Editing a minibinder against the copper chaperone PCu(A)C

Our target is the copper chaperone PCu(A)C from Sphingomonadales, or possibly one domain of it: MKRLVPIMAALLALQACNAQPTPVTAASPSVRLPAVPGRPAAGYFELDADPGQGALTSVSAPQAHRVEMHETMSAGNMTSMRPLDRVAVPAGQRLVFAPGGRHLMLYDLNPAIRPGGEVTLVLHFEHGPPVTLSARVESAGGPE

Our starting design is a minibinder of 63 residues: MKVDKKEIRIKIKIVEKAIEIVGKMMVKAKKEKGVNSRPYFFLEILNTNLYSLKWDLQDKLAQ

Modelled complex:
Amino acid sequence: MKRLVPIMAALLALQACNAQPTPVTAASPSVRLPAVPGRPAAGYFELDADPGQGALTSVSAPQAHRVEMHETMSAGNMTSMRPLDRVAVPAGQRLVFAPGGRHLMLYDLNPAIRPGGEVTLVLHFEHGPPVTLSARVESAGGPE
Amino acid sequence: MKVDKKEIRIKIKIVEKAIEIVGKMMVKAKKEKGVNSRPYFFLEILNTNLYSLKWDLQDKLAQ
């Protein structure tokens, strides 16, 4: 009887050691309200994704009618933006949608949503279950 | 009254010029302040909104 308790405690400790905490310094999921009324909001997130799930193929949000993936590119003193149909998950790296790179465009976001609110982002991959994130809503200029 | 396609093409050109100007401002803000700065945040969402307007106008032109 007495020997089983130490073994179970050791197993729980191993599982806790194997649990990867979400990095505190990583950008939290966020949605920035549009600068121009009636235009799309922008969404950002970072995620440790499993390459075995394949590429990210789409994102949905219950609070928006449509979500698109896009990338901002800079070369010299020029910028451009292009749509993304798929985003491959890099081996050993995070999936990153951040300012200056990839972002979501959330069309027709529920107009009742204000800074400090939340938007649910549902990430759909080629394989496996979707990943759900809760994004904090910020004004166009970002957090105050 | 039918939408004048010449007027739509003029609006597209105006929006394209705005995108060019904002894009140059983004490059400067990124270099001087970084992508995690308030000026860059505002310029990036503004740029995104201008692209969405351009695409809407292009869709109207194509019917």

The site is a set of target strands bordered by loops. The strands supply Tyr44, Met81, His103 and Met105, while the loops supply Pro34 to Val36, Arg39, Pro40, Pro99, Gly100 and the tail from Ala140 to Glu144. The binder meets this surface mainly with its second helix.

All the structures and binding effects here are computed predictions, and none is an experimental finding. Each mutant carries one edit and is compared with the best design so far, which we will call the template.

Let's begin with N49Y, in the second helix. The binder's Asn49 rests against target Pro34, Val36 and Arg39, and hydrogen bonds to the backbone of Ala35, Val36 and Pro40. The N49Y mutant is expected to lose a great deal of affinity, so the template stands. Tyrosine still touches Val36 and Arg39, but the hydrogen bonds disappear, and binder Phe42 and Ile45 lose contacts too. A compact amide can both donate to and accept from a loop's backbone, and a bulky ring probably cannot stand in for it.

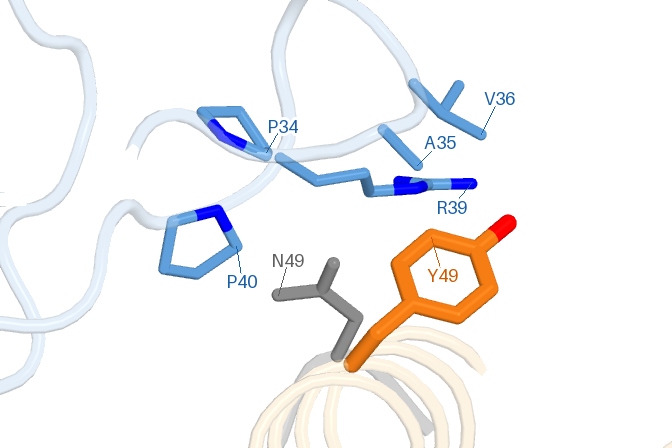
N49Y beside target Pro34, Ala35, Val36, Arg39 and Pro40, with the old side chain in gray, the new one in orange and target residues in blue. Here and below, any dashes link polar atoms that lie close in one sampled model; the text follows the consensus of the predictions, so the two can differ.

Two residues along is Y51T. The binder's Tyr51 lies against Ser80 and Met81 on a target strand. Modeling suggests that, with Y51T, the binder loses affinity, and the edit is dropped. Threonine reaches only Met81. Elsewhere, binder Thr48 picks up Met81, and binder Arg38 loses its salt bridge to target Glu144. The shorter side chain likely covers too little of the strand.

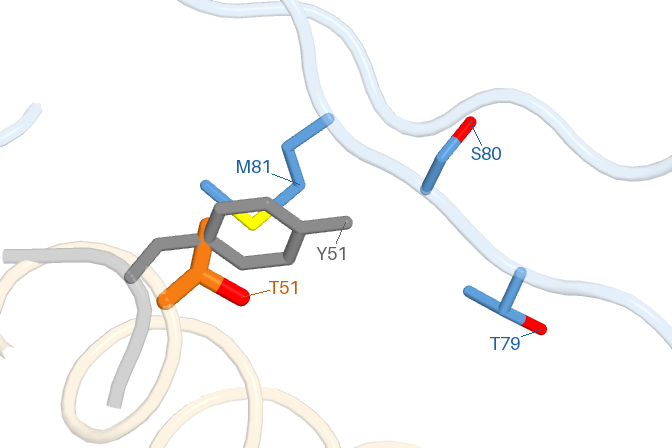
Y51T with target Thr79, Ser80 and Met81.

K24R takes us to the first helix, where binder Lys24 just grazes target Asn77. Compared with the template, K24R is predicted to preserve affinity, and a tie leaves the template in place. Arginine makes the same glancing contact, so exchanging one long positive side chain for another at the rim probably changes little.

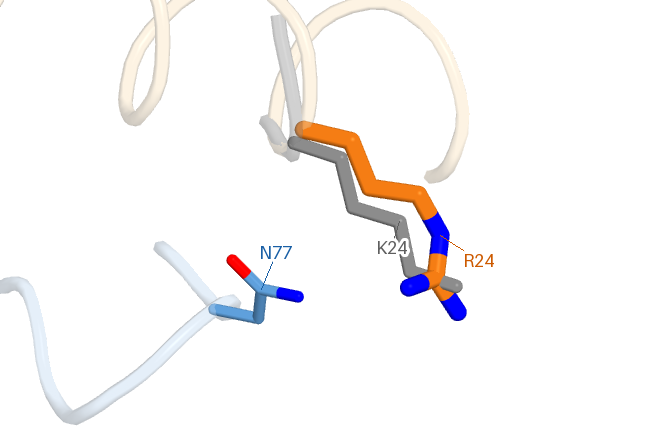
K24R with target Asn77.

Now take D56I, toward the end of the second helix, where binder Asp56 forms a salt bridge with target Arg39. Relative to the template, D56I seems in the model to strongly disfavor complex formation, and it is set aside. The mutant cannot be placed reliably on the target, so we have no new contacts to read. A plausible cause is that isoleucine offers nothing to the arginine's charge.

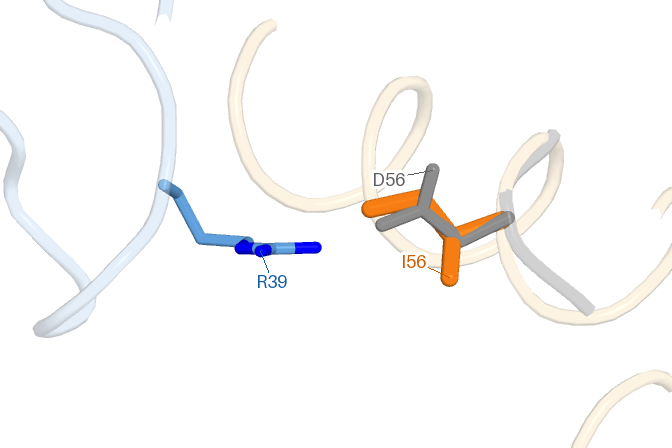
D56I with target Arg39.

In E44N, the residue replaced is binder Glu44, which touches target Pro99 and hydrogen bonds to target Tyr44 and the backbone of Gly100. By the prediction, E44N likely disfavors complex formation by a wide margin, so glutamate stays. Asparagine keeps Tyr44 and Pro99 but misses Gly100. Other contacts shift as well: binder Tyr51 gains a hydrogen bond to the backbone of target Thr79, while binder Asp56 loses its salt bridge. Glutamate's length and charge may be what let it span both hydrogen bond partners.

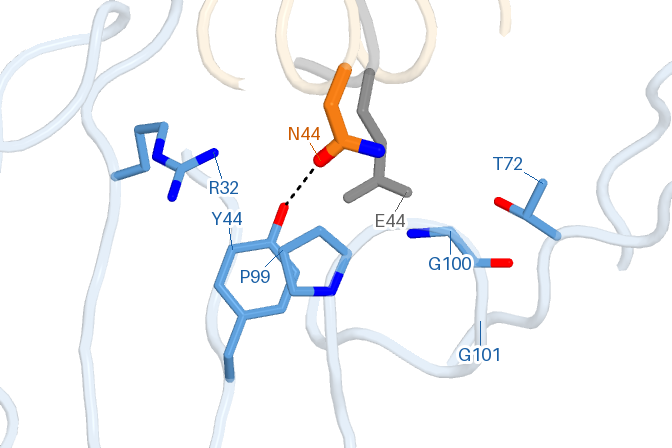
E44N with target Tyr44, Pro99, Gly100 and their neighbors.

V27L returns us to the first helix, where binder Val27 leans on target Asn77. The V27L mutant is expected to keep about the template's affinity, and it is not adopted. Leucine touches target Met78 and Thr79 as well as Asn77. Extra contact at this edge apparently adds little.

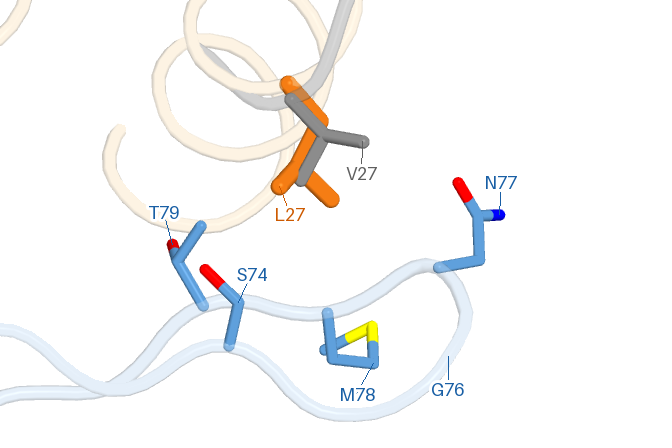
V27L with target Ser74 and Gly76 through Thr79.

With Y40W we move to the early part of the second helix, where binder Tyr40 covers target Pro99 and Gly100. Modeling suggests that the binder loses affinity upon Y40W, so we keep tyrosine. Tryptophan holds on to Gly100 but lets go of Pro99. Aromatic rings often sit well against proline, and the larger ring may be unable to take up that position.

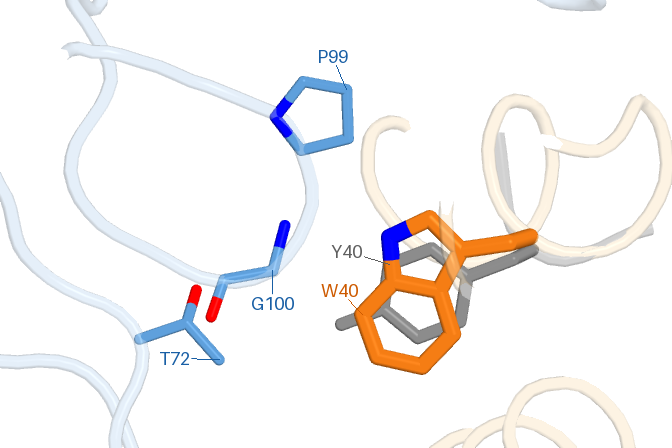
Y40W with target Thr72, Pro99 and Gly100.

Next is N47K, in the middle of that helix. The binder's Asn47 has only a faint contact with target Met81. Compared with the template, N47K is predicted to reduce affinity sharply, and it is discarded. Yet lysine lies against target Thr79 and hydrogen bonds to it, and binder Thr48 gains contact with Met81. These contacts do not explain the loss, though partly burying a charge could carry a cost.

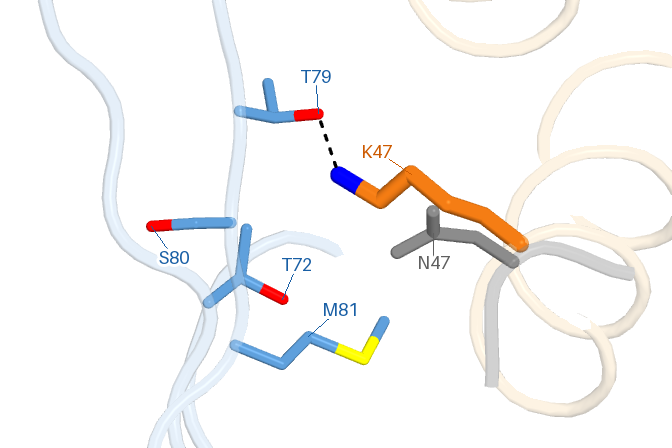
N47K with target Thr72, Thr79, Ser80 and Met81.

Consider F42E. In the second helix, binder Phe42 sits against target Ala35 and Ala140. Relative to the template, F42E seems to disfavor the modeled complex, and phenylalanine remains. Glutamate touches target Gly141 in place of the alanines. Binder Leu46 also loses Ala35, and binder Arg38 loses its hydrogen bond to the backbone of target Pro143. A carboxylate is probably a poor partner for this small nonpolar patch.

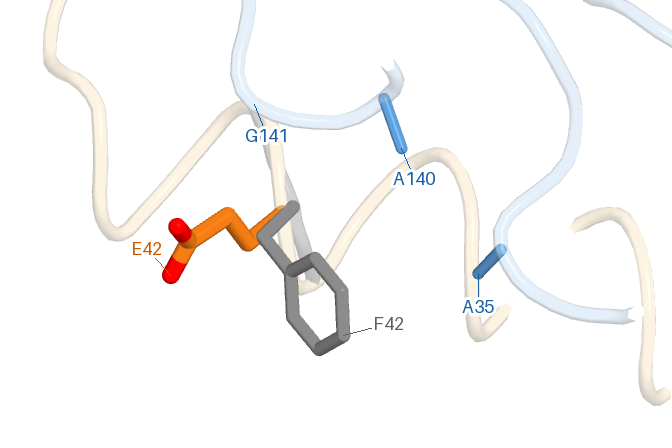
F42E with target Ala35, Ala140 and Gly141.

T48K changes binder Thr48, which faces the target's strands from the second helix and contacts Met105. T48K likely disfavors complex formation, with a large predicted loss, and is not kept. The model finds no trustworthy arrangement for the pair. We can only infer that a long, charged side chain is hard to accommodate beside methionine in the middle of the interface.

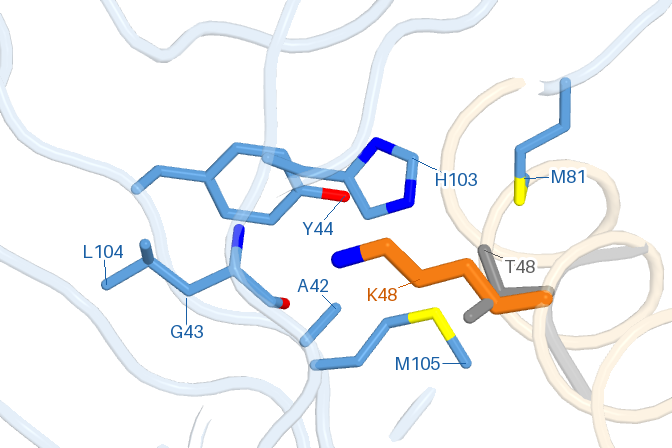
T48K laid onto the template's pose, with target Ala42, Tyr44, Met81, His103 and Met105.

One helical turn on, we try S52Y. The binder's Ser52 is tucked against target Pro40. The S52Y mutant is expected to have far lower affinity, so serine stays. Here too, the placement is too uncertain to give contacts. Serine allows a close approach, and a tyrosine ring may simply have no room.

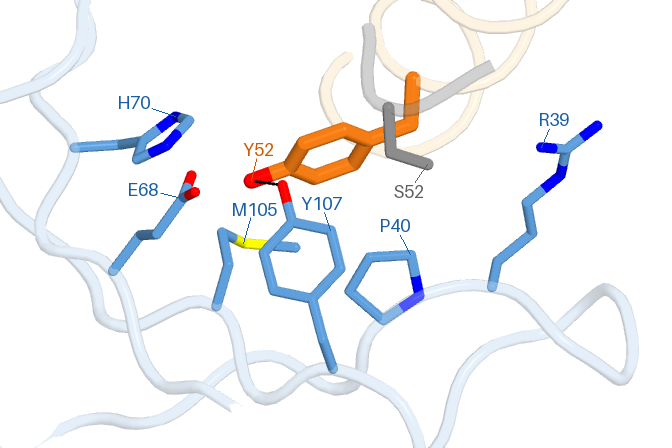
S52Y with target Arg39, Pro40, His70, Met105 and Tyr107.

F42Q revisits binder Phe42 and its contact with target Ala35 and Ala140. Modeling suggests that F42Q costs the binder affinity, and the template is unchanged. Glutamine only skims Ala140 and Gly141, and binder Ile45 loses target Ala41. Since a neutral polar residue and a charged one both fall short, the likely common cause is the loss of the ring's nonpolar packing.

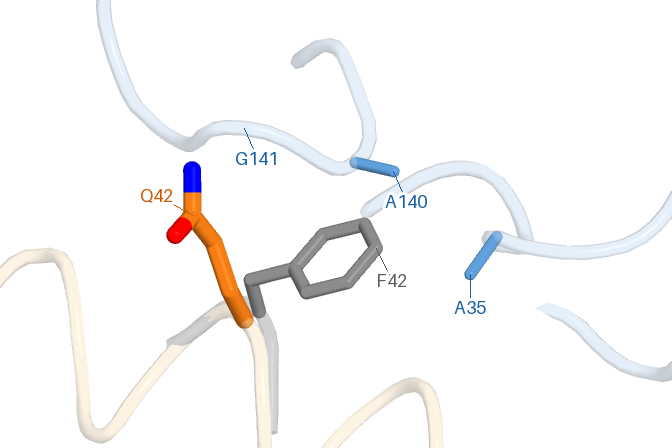
F42Q with target Ala35, Ala140 and Gly141.

R38L sits at the start of the second helix. The binder's Arg38 lies along target Glu144, forms a salt bridge with it, and hydrogen bonds to the backbone of Pro143. Compared with the template, R38L is predicted to preserve affinity, and arginine is retained. Leucine hardly reaches the target's tail, while binder Ile45 trades target Ala41 and Ala42 for Arg32 and Ala35, and binder Phe41 gains target Tyr44. Polar bonds to an exposed chain end may be worth little, or those shifts may compensate.

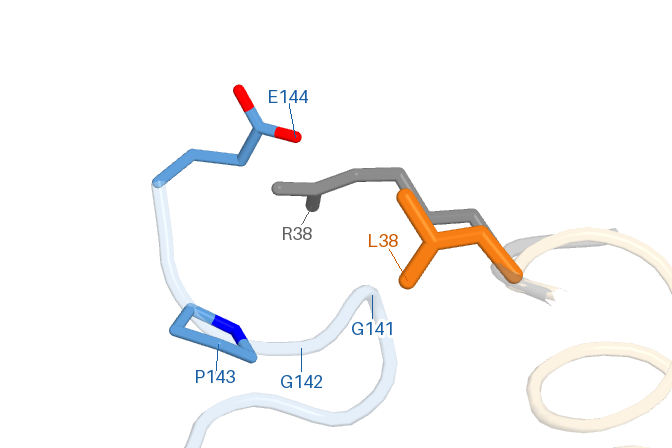
R38L with target Gly141 through Glu144.

A turn further in is F41K. The binder's Phe41 contacts target Arg32, Pro99, Gly141 and Gly142. Relative to the template, F41K seems in the model to favor complex formation, and this mutant becomes the template. Lysine keeps Arg32 and Pro99, although it brings its positive charge near the arginine's. Binder Val35 gains target Gly100, binder Ile45 gains Arg32, and binder Arg38 loses its salt bridge. The contacts give no clear explanation, but a flexible polar side chain may let its neighbors settle better than the ring does.

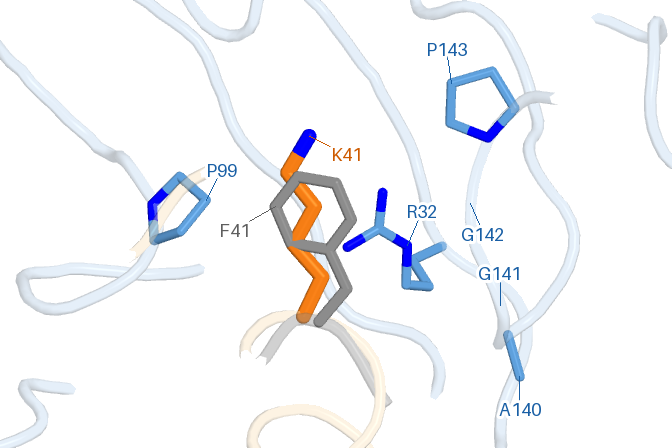
F41K with target Arg32, Pro99 and Ala140 through Pro143.

On that background comes N36Y, in the loop between the helices, where binder Asn36 lightly brushes target Pro99. According to the model, N36Y likely leaves complex formation unaffected, and it is not carried forward. Tyrosine now rests on Pro99, but binder Lys41 loses that proline and binder Val35 loses Gly100. The gain and the losses may cancel.

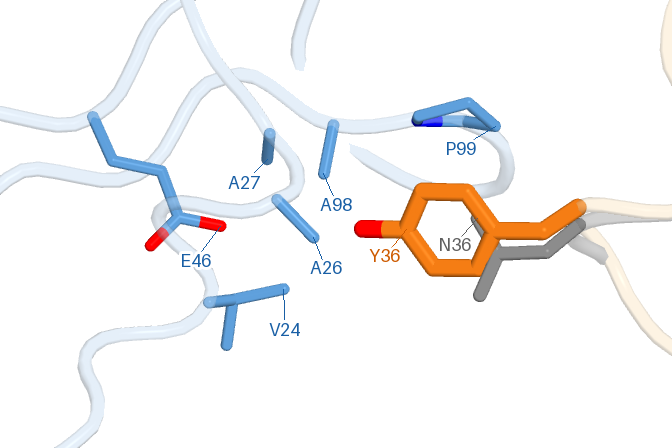
N36Y with target Ala98, Pro99 and nearby residues.

K41E reverses the charge of binder Lys41, which touches target Pro99 and the like-charged Arg32. The K41E mutant is expected to keep the template's affinity, so lysine stays. Glutamate forms a salt bridge with Arg32 but no longer contacts Pro99. Because opposite charges fare about equally, the earlier gain probably owes more to replacing phenylalanine with a flexible polar chain than to the sign of the charge.

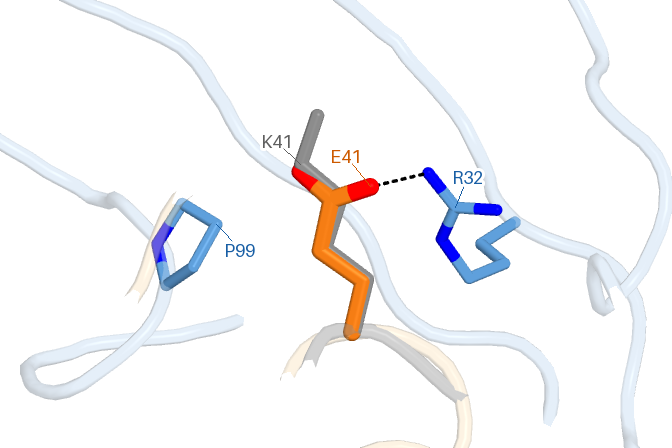
K41E with target Arg32 and Pro99.

K24Q goes back to binder Lys24 in the first helix and its marginal contact with target Asn77. Modeling suggests that the binder retains its affinity upon K24Q, and the template holds. Glutamine's contact with Asn77 is just as slight. With lysine, arginine and glutamine all alike, this position appears to contribute little.

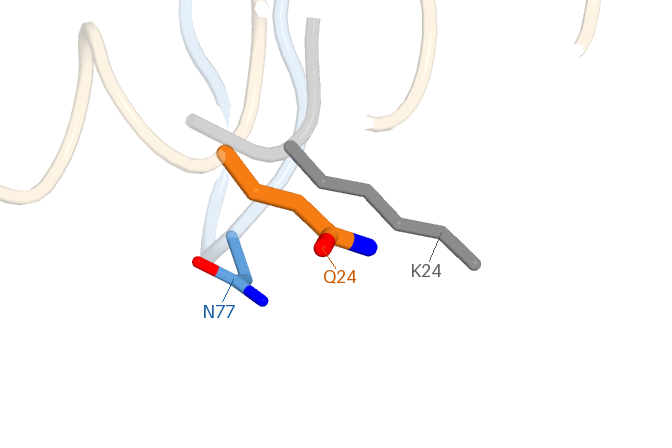
K24Q with target Asn77.

Now consider T48I. In the current template, binder Thr48 touches target Met105 and hydrogen bonds to His103. Compared with the template, T48I is predicted to enhance affinity, and the edit is kept. Isoleucine gives up the hydrogen bond and nestles among target Met81, His103 and Met105. It is branched like threonine but larger and wholly nonpolar, so it probably fills this methionine-lined space better. That reading also fits the large predicted loss with lysine here.

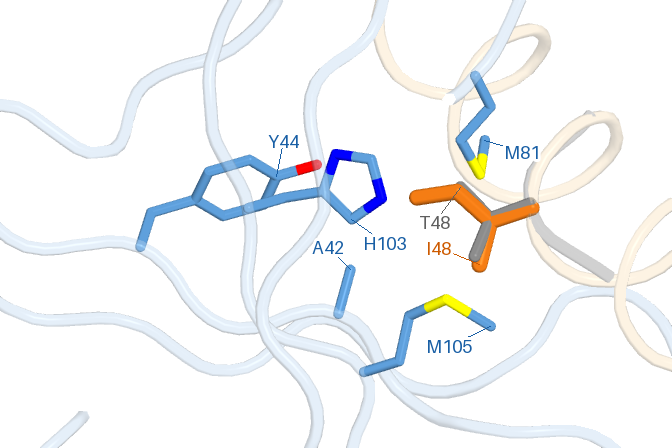
T48I with target Ala42, Tyr44, Met81, His103 and Met105.

The best design overall therefore carries F41K and T48I. It is predicted to bind far better than the starting design, and its interface is modeled with confidence.

Here is its sequence: MKVDKKEIRIKIKIVEKAIEIVGKMMVKAKKEKGVNSRPYKFLEILNINLYSLKWDLQDKLAQ

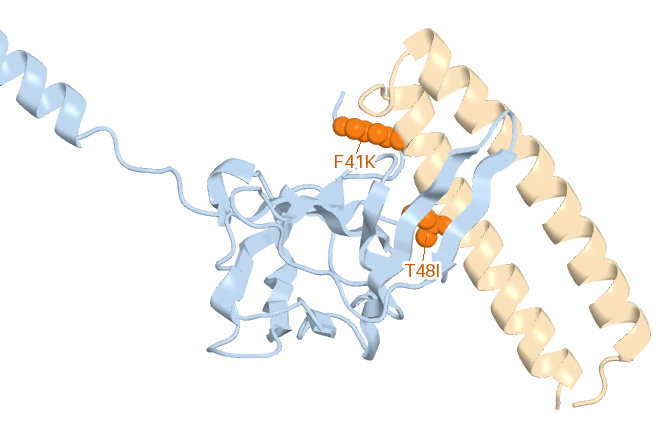
The whole final complex, with the target in pale blue, the binder in pale orange and the side chains from F41K and T48I as orange spheres.

So what does this target want from a binder? The predictions favor a helix that combines well-placed polar groups with nonpolar packing. The polar anchors are binder Glu44, reaching target Tyr44 and Gly100; binder Asn49, bonding to the target backbone at Ala35, Val36 and Pro40; and binder Asp56, pairing with target Arg39. Among them, binder position 48 does best with a branched hydrophobic residue against the target's methionines, and position 52 appears to need a small one beside target Pro40. The binder's aromatic Tyr40, Phe42 and Tyr51 are favored over the replacements tried, covering target Pro99, the Ala35 and Ala140 patch, and Met81, respectively. Binder Ile45, Leu46, Leu53 and Trp55 also line the interface, but their preferences are untested.

At binder position 41, the predictions favor a flexible charged side chain of either sign, while positions 24, 27, 36 and 38 tolerate the edits tried without benefit. They argue against bulky rings at 49 and 52, lysine at 47 and 48, polar residues at 42, tryptophan at 40, threonine at 51, and giving up the acidic side chains at 44 and 56.